Side-chain changes in a minibinder against chemotaxis protein CheA

Target, CheA: MRFSEWEKDIFREASNIAISHGITSLSQMLGEPIEMEVPEVYMIKRAEFLKTLAENGISKSFVVMFNITEGLNGLAILQFPQKSATALAAVLMGMDPSQIEELDEMGKSAIMEVGNILISVYTDILSTLIGESVSLTPPIPASTLYDVEKELASGDLKDIENVVMFKNKFKKTELGIESYFYLVPTQASLEKIISRLEKEVKEG

Starting binder: MSKEAKEFFSEAFERLIKVLKKHGEPTEENYRFAFRLALALAARAYGMTKEEKKELAKKMREVLEKEIEKLKQ

A model of the two together, with the target as the first chain:
């Protein structure tokens, strides 16, 4: 079961509209332009998801997890790879990226504000697609791949095969800032999303 | 309800419809879906209450019904 090209395009455009609005407001406050490239949407296998997550980094990156508690069931994960996290923190705090080698609590809080924009956008898109509210728990930090695997081993997630990955890129001059949002739905939740999308097109 | 929220909604609606048109002629349900999604996005962007979102939907309904009526010709 995979997203069609029109489904990916809808996710891309809705994400672009909403995230660009939030980033534009932040950019105006900082006095510097931040441009967002067209978001990318992928459906990937469990093994590829874990590999990508690990390759992007966990222990020195910004990674938080959320349980999905309404409308859908599953896990959501927000990741800024280490280089992107420090670059974004520097931009948000008005510092040179070379001044930040590790994220302190202020840097983490700043990144989480941008993260909340992304999370809210994706939950709004999902809620609209399924016609029901989608809610997430407060963030659960992840420091190691084991933290993520532990969440995946629980209950209905141990047998998942497919993950939806949203990749966003933000440009500021020569800095490339990437973020990854992973939707790890139960099989039933994934079928609900795709079934709803196909109904909207086919019944037309 | 602010002028900015209305403009945001209108732009979002047009862009979503444009995306759907890349994949064929949009159906009535596609227009309704794009309308609902644009409304959700505007409500998020401008921190709208449920009542404000409902009022925006009511105000912009004529735009939606115009597009749907064109499909029935």
């Amino acid at each position: 079961m995979r997203f069609s090209e029109w489904e990916k395009d809808i996710f891309r455009e809705a994400s672009n509209i909403a995230i660009s609005h939030g980033i534009t407001s932040l950019s105006q406050m900082l006095g510097e332009p931040i441009e967002m490239e067209v978001p990318e949407v992928y459906m990937i296998k469990r093994a590829e998801f874990l590999k990508t997550l690990a390759e992007n980094g966990i222990s020195k990156s910004f990674v938080v997890m959320f349980n999905i508690t309404e409308g859908l069931n599953g896990l959501a994960i927000l990741q800024f790879p280490q280089k992107s996290a420090t670059a974004l923190a520097a931009v948000l705090m008005g510092m040179d990226p070379s001044q930040i080698e590790e994220l302190d609590e202020m840097g983490k809080s700043a990144i989480m504000e941008v993260g909340n924009i992304l999370i809210s956008v994706y939950t709004d898109i999902l809620s609209t697609l399924i016609g029901e509210s989608v809610s997430l728990t407060p963030p659960i930090p992840a420091s190691t791949l084991y933290d993520v695997e532990k969440e995946l081993a629980s209950g209905d997630l141990k047998d998942i095969e497919n993950v939806v990955m949203f990749k966003n890129k933000f440009k500021k001059t020569e800095l490339g800032i990437e973020s990854y949002f992973y939707l790890v739905p139960t099989q039933a939740s994934l079928e609900k999303i795709i079934s709803r999308l196909e109904k909207e097109v086919k019944e037309g | 309800m602010s002028k900015e929220a209305k403009e945001f909604f209108s732009e979002a609606f047009e862009r979503l419809i444009k995306v759907l048109k890349k994949h064929g002629e949009p159906t009535e349900e596609n227009y309704r879906f794009a309308f609902r999604l644009a409304l959700a996005l505007a409500a998020r962007a401008y921190g709208m209450t449920k009542e404000e979102k409902k009022e925006l939907a009511k105000k912009m309904r004529e735009v939606l019904e115009k597009e749907i009526e064109k499909l029935k010709q």

Every structure and binding effect below was computed, not measured.

1. The first design changed binder arginine 15 to lysine. In helix 1, the arginine lay against target Ile17 and formed a salt bridge with target Glu13. The variant showed poorer predicted binding, so the starting binder remained the template. Lysine reached both residues but lost the bridge, perhaps because its shorter side chain placed the charge less well.

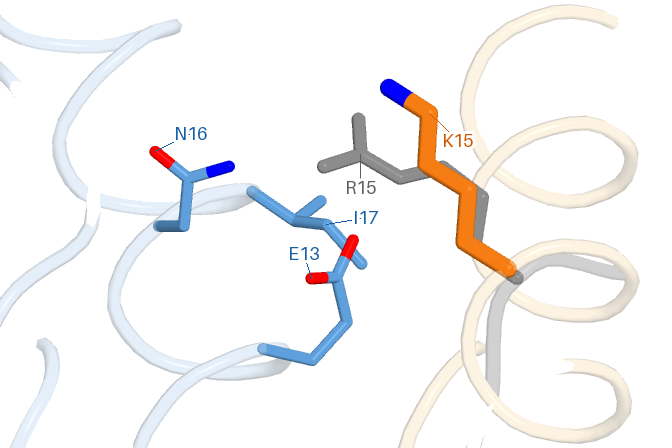
Arginine 15 (gray, old) to lysine (orange, new), with target Glu13, Asn16 and Ile17 in blue. Throughout, dashed lines are the polar contacts of just the one model drawn; the text follows the consensus of the predictions, so the two can differ.

2. Next came glutamate 29 to isoleucine in helix 2, where the glutamate sat near the likewise negative target Glu200. After this change, the binder was predicted to bind tighter, and it became the template. Isoleucine rested against Glu200, probably replacing repulsion with nonpolar contact. Binder Phe33 also traded target Ile10 for Val201, and binder Arg36 gained a hydrogen bond to the target's Thr128 backbone.

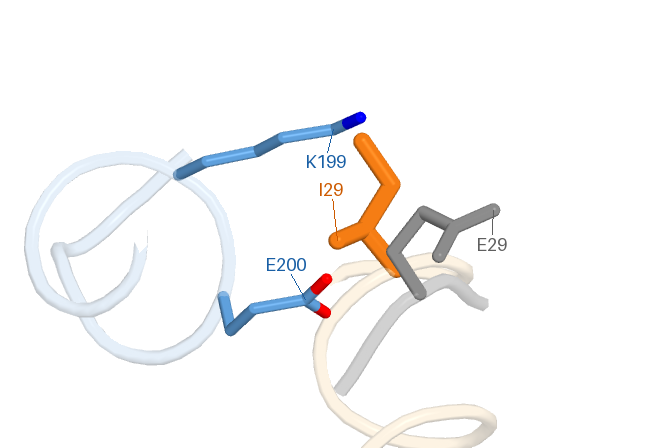
Glutamate 29 to isoleucine, with target Lys199 and Glu200.

3. Arginine 44 to alanine replaced a helix 2 residue that touched target Ser120 and paired with target Asp124. This variant was expected to bind far less avidly than the template. Alanine only grazed Asp124, and binder Phe33 and Arg36 lost contacts too. A methyl group presumably offered this polar patch too little.

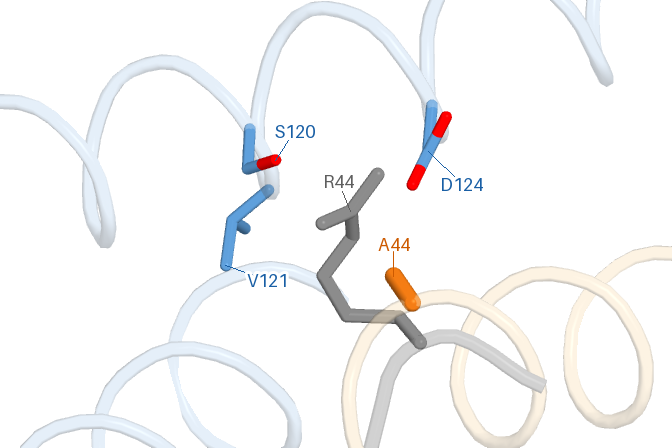
Arginine 44 to alanine, with target Ser120, Val121 and Asp124.

4. Leucine 16 to alanine shortened a helix 1 side chain nestled among target Glu13, Ala14 and Ile17. The variant showed much poorer predicted binding. No reliable bound arrangement emerged, which suggested that the leucine was a hydrophobic anchor.

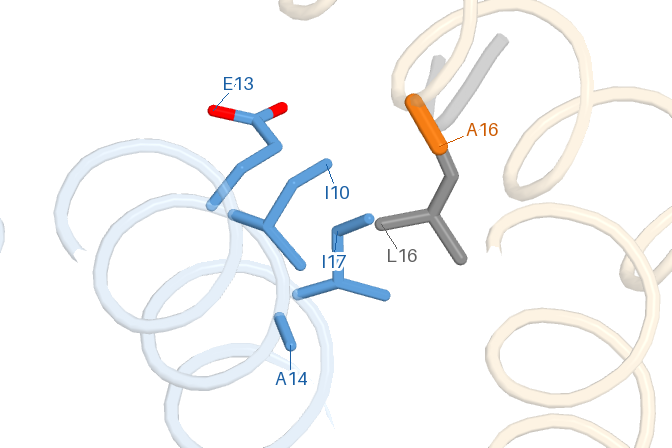
Leucine 16 to alanine, with target Ile10, Glu13, Ala14 and Ile17.

5. Leucine 37 to phenylalanine enlarged a helix 2 residue touching target Ala14, Ile125 and Thr128. Afterwards, the binder was predicted to bind far more loosely. The ring kept those partners and added target Ile10, but binder Phe33 and Arg36 lost contacts with Thr128, and binder Leu41 left Ala14. Despite gains elsewhere, the bulk probably displaced its neighbours.

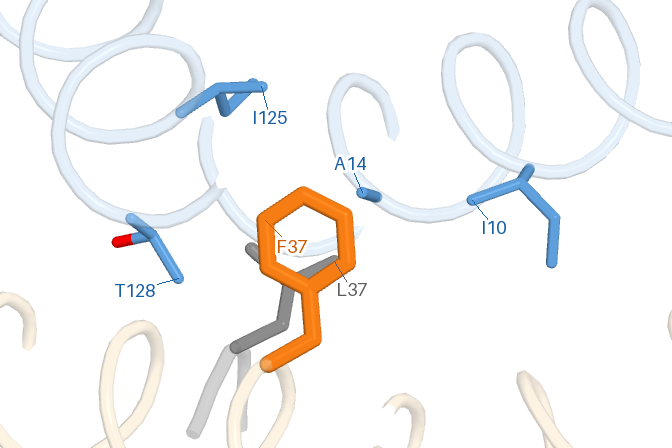
Leucine 37 to phenylalanine, with target Ile10, Ala14, Ile125 and Thr128.

6. Arginine 15 to glycine removed the side chain that met target Glu13 and Ile17. The variant was expected to bind much less avidly than the template. Glycine made only marginal contact with Glu13. Losing both the salt bridge and the packing was the likely cause, and glycine's flexibility may also have weakened the helix.

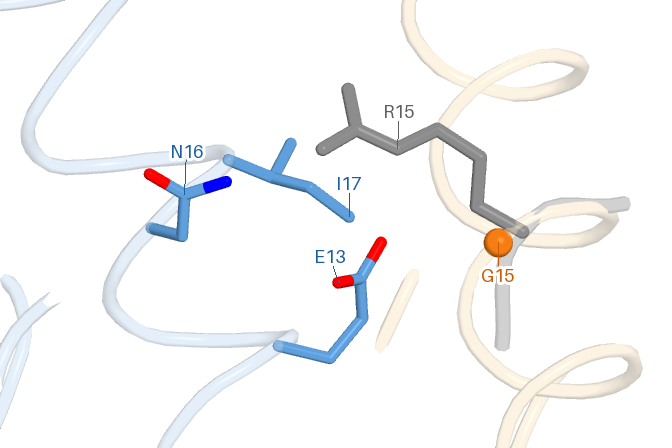
Arginine 15 to glycine, with target Glu13, Asn16 and Ile17.

7. Phenylalanine 33 to arginine replaced a helix 2 ring seated against target Thr128, Leu129, Glu200 and Val201. Computed binding was far poorer, and the binder could not be placed with confidence. This partly hydrophobic site probably disfavored a charged group, even with Glu200 nearby.

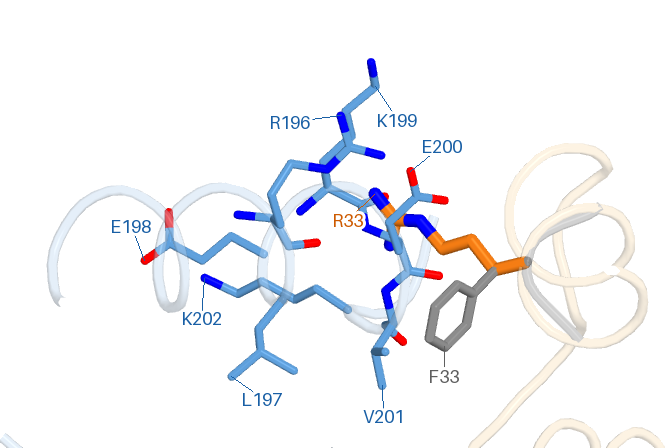
Phenylalanine 33 to arginine, laid onto the template's pose, with target Arg196 through Lys202.

8. Leucine 16 to valine altered the residue facing target Glu13, Ala14 and Ile17. With valine, the binder was predicted to bind much more loosely. The side chain merely brushed target Ile10 and Ile17, while binder Phe33 lost target Thr128 and Val201. Hydrophobicity without leucine's reach was apparently insufficient.

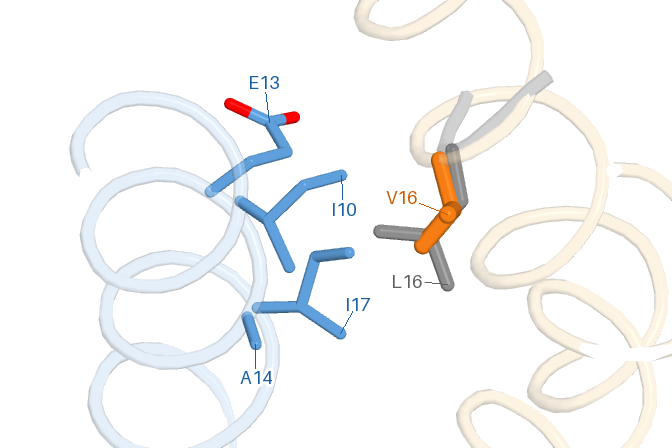
Leucine 16 to valine, with target Ile10, Glu13, Ala14 and Ile17.

9. Histidine 23 to aspartate changed a helix 1 residue that touched target Glu5, Trp6 and Asp9, hydrogen bonding to the last. The variant was expected to bind less avidly than the template. The binder adopted a different pose, with its Asp23 against target Ile125. The acidic patch had plausibly repelled the new carboxylate.

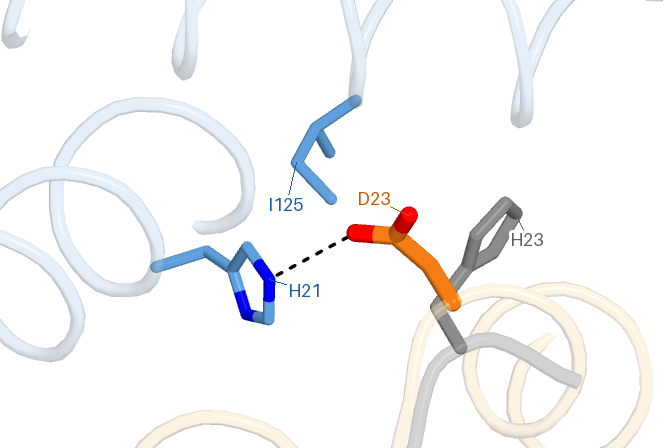
Histidine 23 to aspartate, with the old binder laid onto the new pose beside target His21 and Ile125.

10. Arginine 15 to glutamate reversed the charge of the residue that paired with target Glu13 and covered target Ile17. The variant showed far poorer predicted binding. Glutamate still touched Glu13 but no longer Ile17, and the adjacent negative charges probably turned attraction into repulsion.

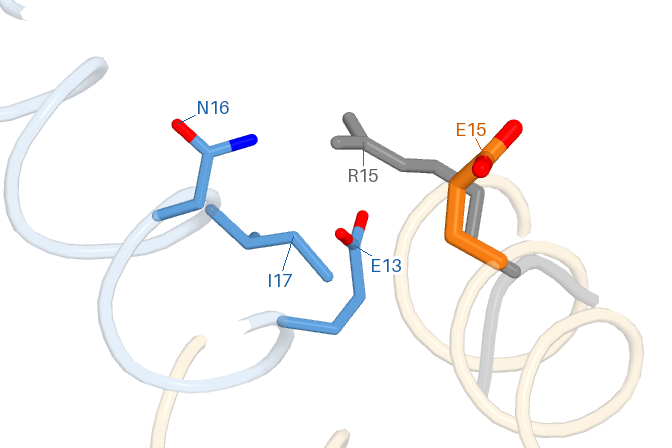
Arginine 15 to glutamate, with target Glu13, Asn16 and Ile17.

11. Phenylalanine 8 to valine replaced a helix 1 ring spanning target Ile17 and His21. After the change, the binder was predicted to bind far more loosely. Valine kept only His21, presumably being too short to cover both. Farther away, binder Ile29 lost target Glu200 and binder Phe33 lost target Thr128.

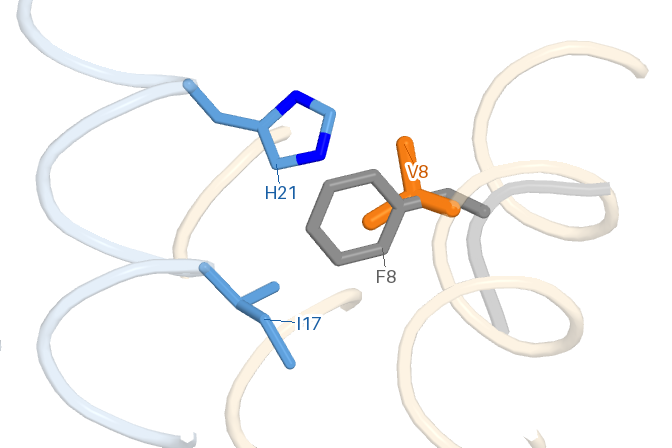
Phenylalanine 8 to valine, with target Ile17 and His21.

12. Alanine 12 to leucine added bulk where helix 1 met target Ile17. This variant was expected to bind less avidly than the template. Leucine kept that contact, but binder Leu16 and Leu41 both lost Ile17, with Leu41 picking up target Ala18 and Val121. The larger residue likely crowded them aside.

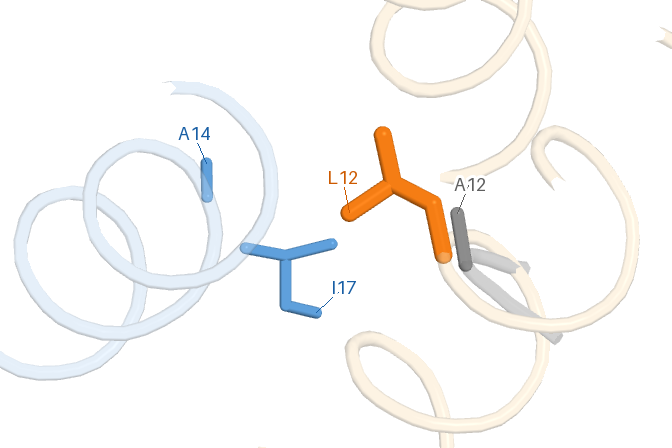
Alanine 12 to leucine, with target Ala14 and Ile17.

13. Alanine 45 to phenylalanine changed a helix 2 residue resting against target His21. The variant showed much poorer modelled binding. The ring added target Ala18, but binder Val19, Asn30 and Phe33 lost contacts. Bulk at this end may have tilted the binder.

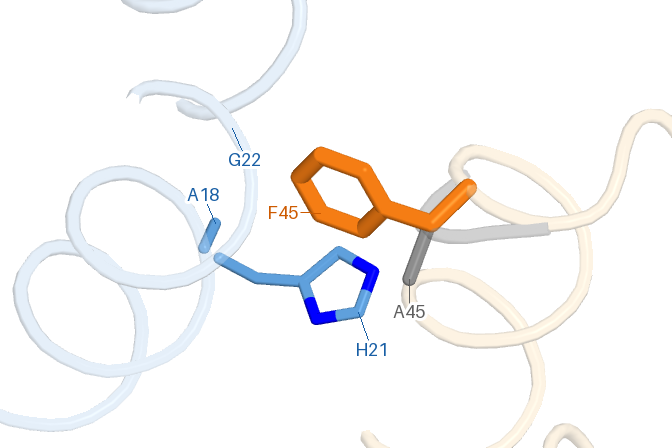
Alanine 45 to phenylalanine, with target Ala18, His21 and Gly22.

14. Valine 19 to isoleucine lengthened a helix 1 side chain touching target Asp9, Ile10 and Glu13. Afterwards, the binder was predicted to bind much more loosely. Isoleucine kept the same partners, binder Phe33 swapped target Val201 for Ile10, and binder Ile29 gained target Glu203. These contacts did not explain so large a drop.

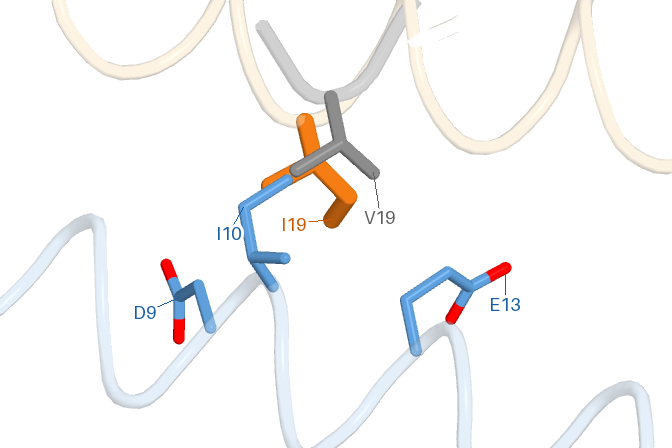
Valine 19 to isoleucine, with target Asp9, Ile10 and Glu13.

15. Phenylalanine 33 to asparagine put a small amide where the ring met target Thr128, Leu129, Glu200 and Val201. The variant was expected to bind far less avidly than the template. As with arginine, no dependable pose emerged, suggesting a need for a large nonpolar surface here.

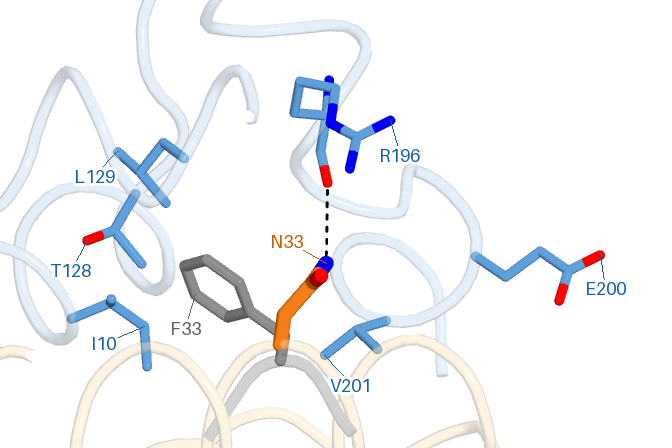
Phenylalanine 33 to asparagine, with target residues including Thr128, Leu129, Glu200 and Val201.

16. Arginine 44 to asparagine replaced the residue that touched target Ser120 and formed a salt bridge with target Asp124. The variant showed better predicted binding and became the template. Asparagine hydrogen bonded to Asp124 and to both the side chain and backbone of Ser120. Together with the alanine result, this suggested that well-placed polar groups mattered more here than charge.

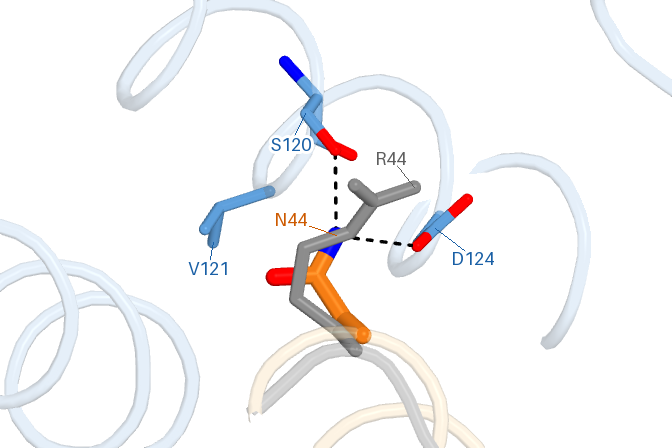
Arginine 44 to asparagine, with target Ser120, Val121 and Asp124.

17. Phenylalanine 8 to leucine exchanged the ring lying across target Ile17 and His21. With leucine, the binder was predicted to bind more loosely. Like valine, it retained only His21, and binder Asn44 lost its bond to the target's Ser120 backbone. Reaching Ile17 seemed to require the broader ring.

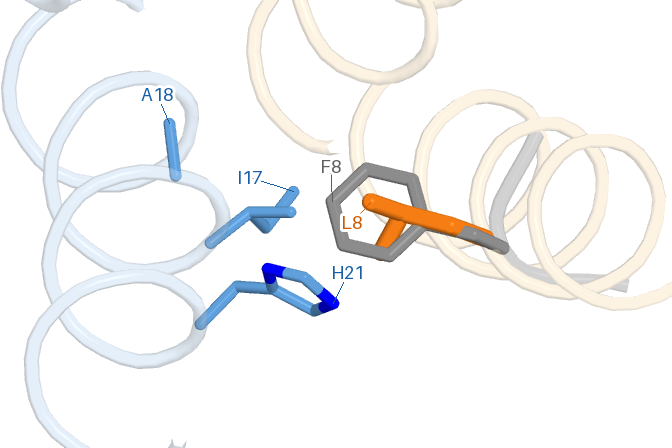
Phenylalanine 8 to leucine, with target Ile17, Ala18 and His21.

18. Leucine 20 to isoleucine reshaped a helix 1 residue touching target Trp6 and Ile10. The variant was expected to bind far less avidly than the template. Isoleucine kept only Trp6, and binder Leu16, Asn30 and Phe33 also lost contacts. Branching nearer the backbone probably spoiled the fit.

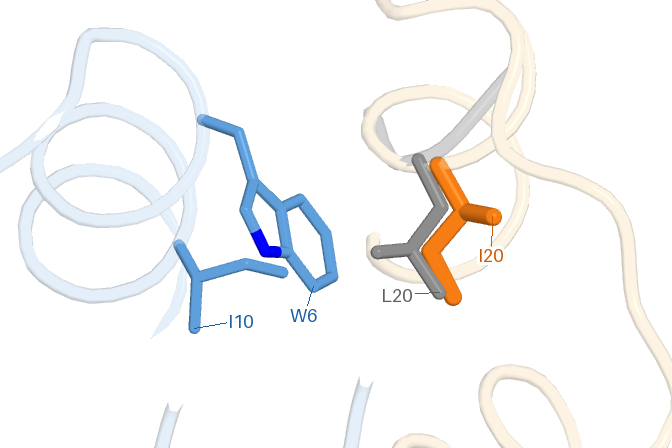
Leucine 20 to isoleucine, with target Trp6 and Ile10.

The best binder was design 16, combining glutamate 29 to isoleucine with arginine 44 to asparagine. Its interface was confidently modelled, and its predicted binding was far better than the starting binder's.

Final binder: MSKEAKEFFSEAFERLIKVLKKHGEPTEINYRFAFRLALALAANAYGMTKEEKKELAKKMREVLEKEIEKLKQ

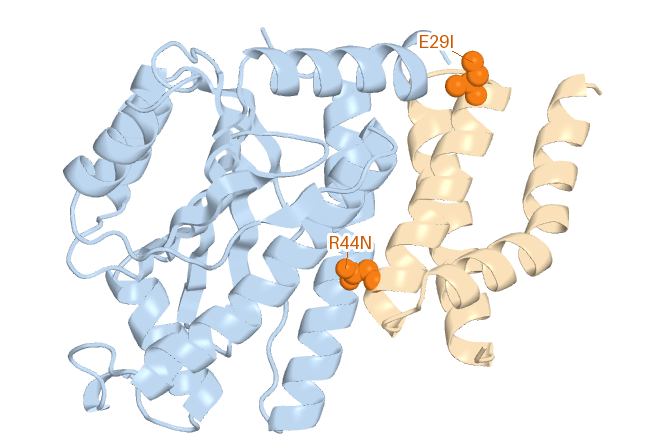
The final complex, with the target pale blue, the binder pale orange, and binder Ile29 and Asn44 as orange spheres.

Overall, the predictions favored a closely fitted hydrophobic face: binder Phe8 and Leu16 around target Ile17, binder Val19 and Leu20 by target Ile10, binder Leu37 against target Ala14 and Ile125, and binder Phe33 against target Leu129 and Val201. They disfavored shrinking binder positions 8 or 16, making 33 polar, enlarging 19 or 37, or moving the branch at 20. Alanine was preferred over bulkier residues at binder positions 12 and 45.

Around that face, the predictions favored binder Arg15 for target Glu13, binder His23 for target Asp9, hydrogen-bonding binder Asn44 for target Ser120 and Asp124, and nonpolar binder Ile29 beside target Glu200. They argued against acidic residues at binder positions 15, 23 and 29, each of which faced a target carboxylate.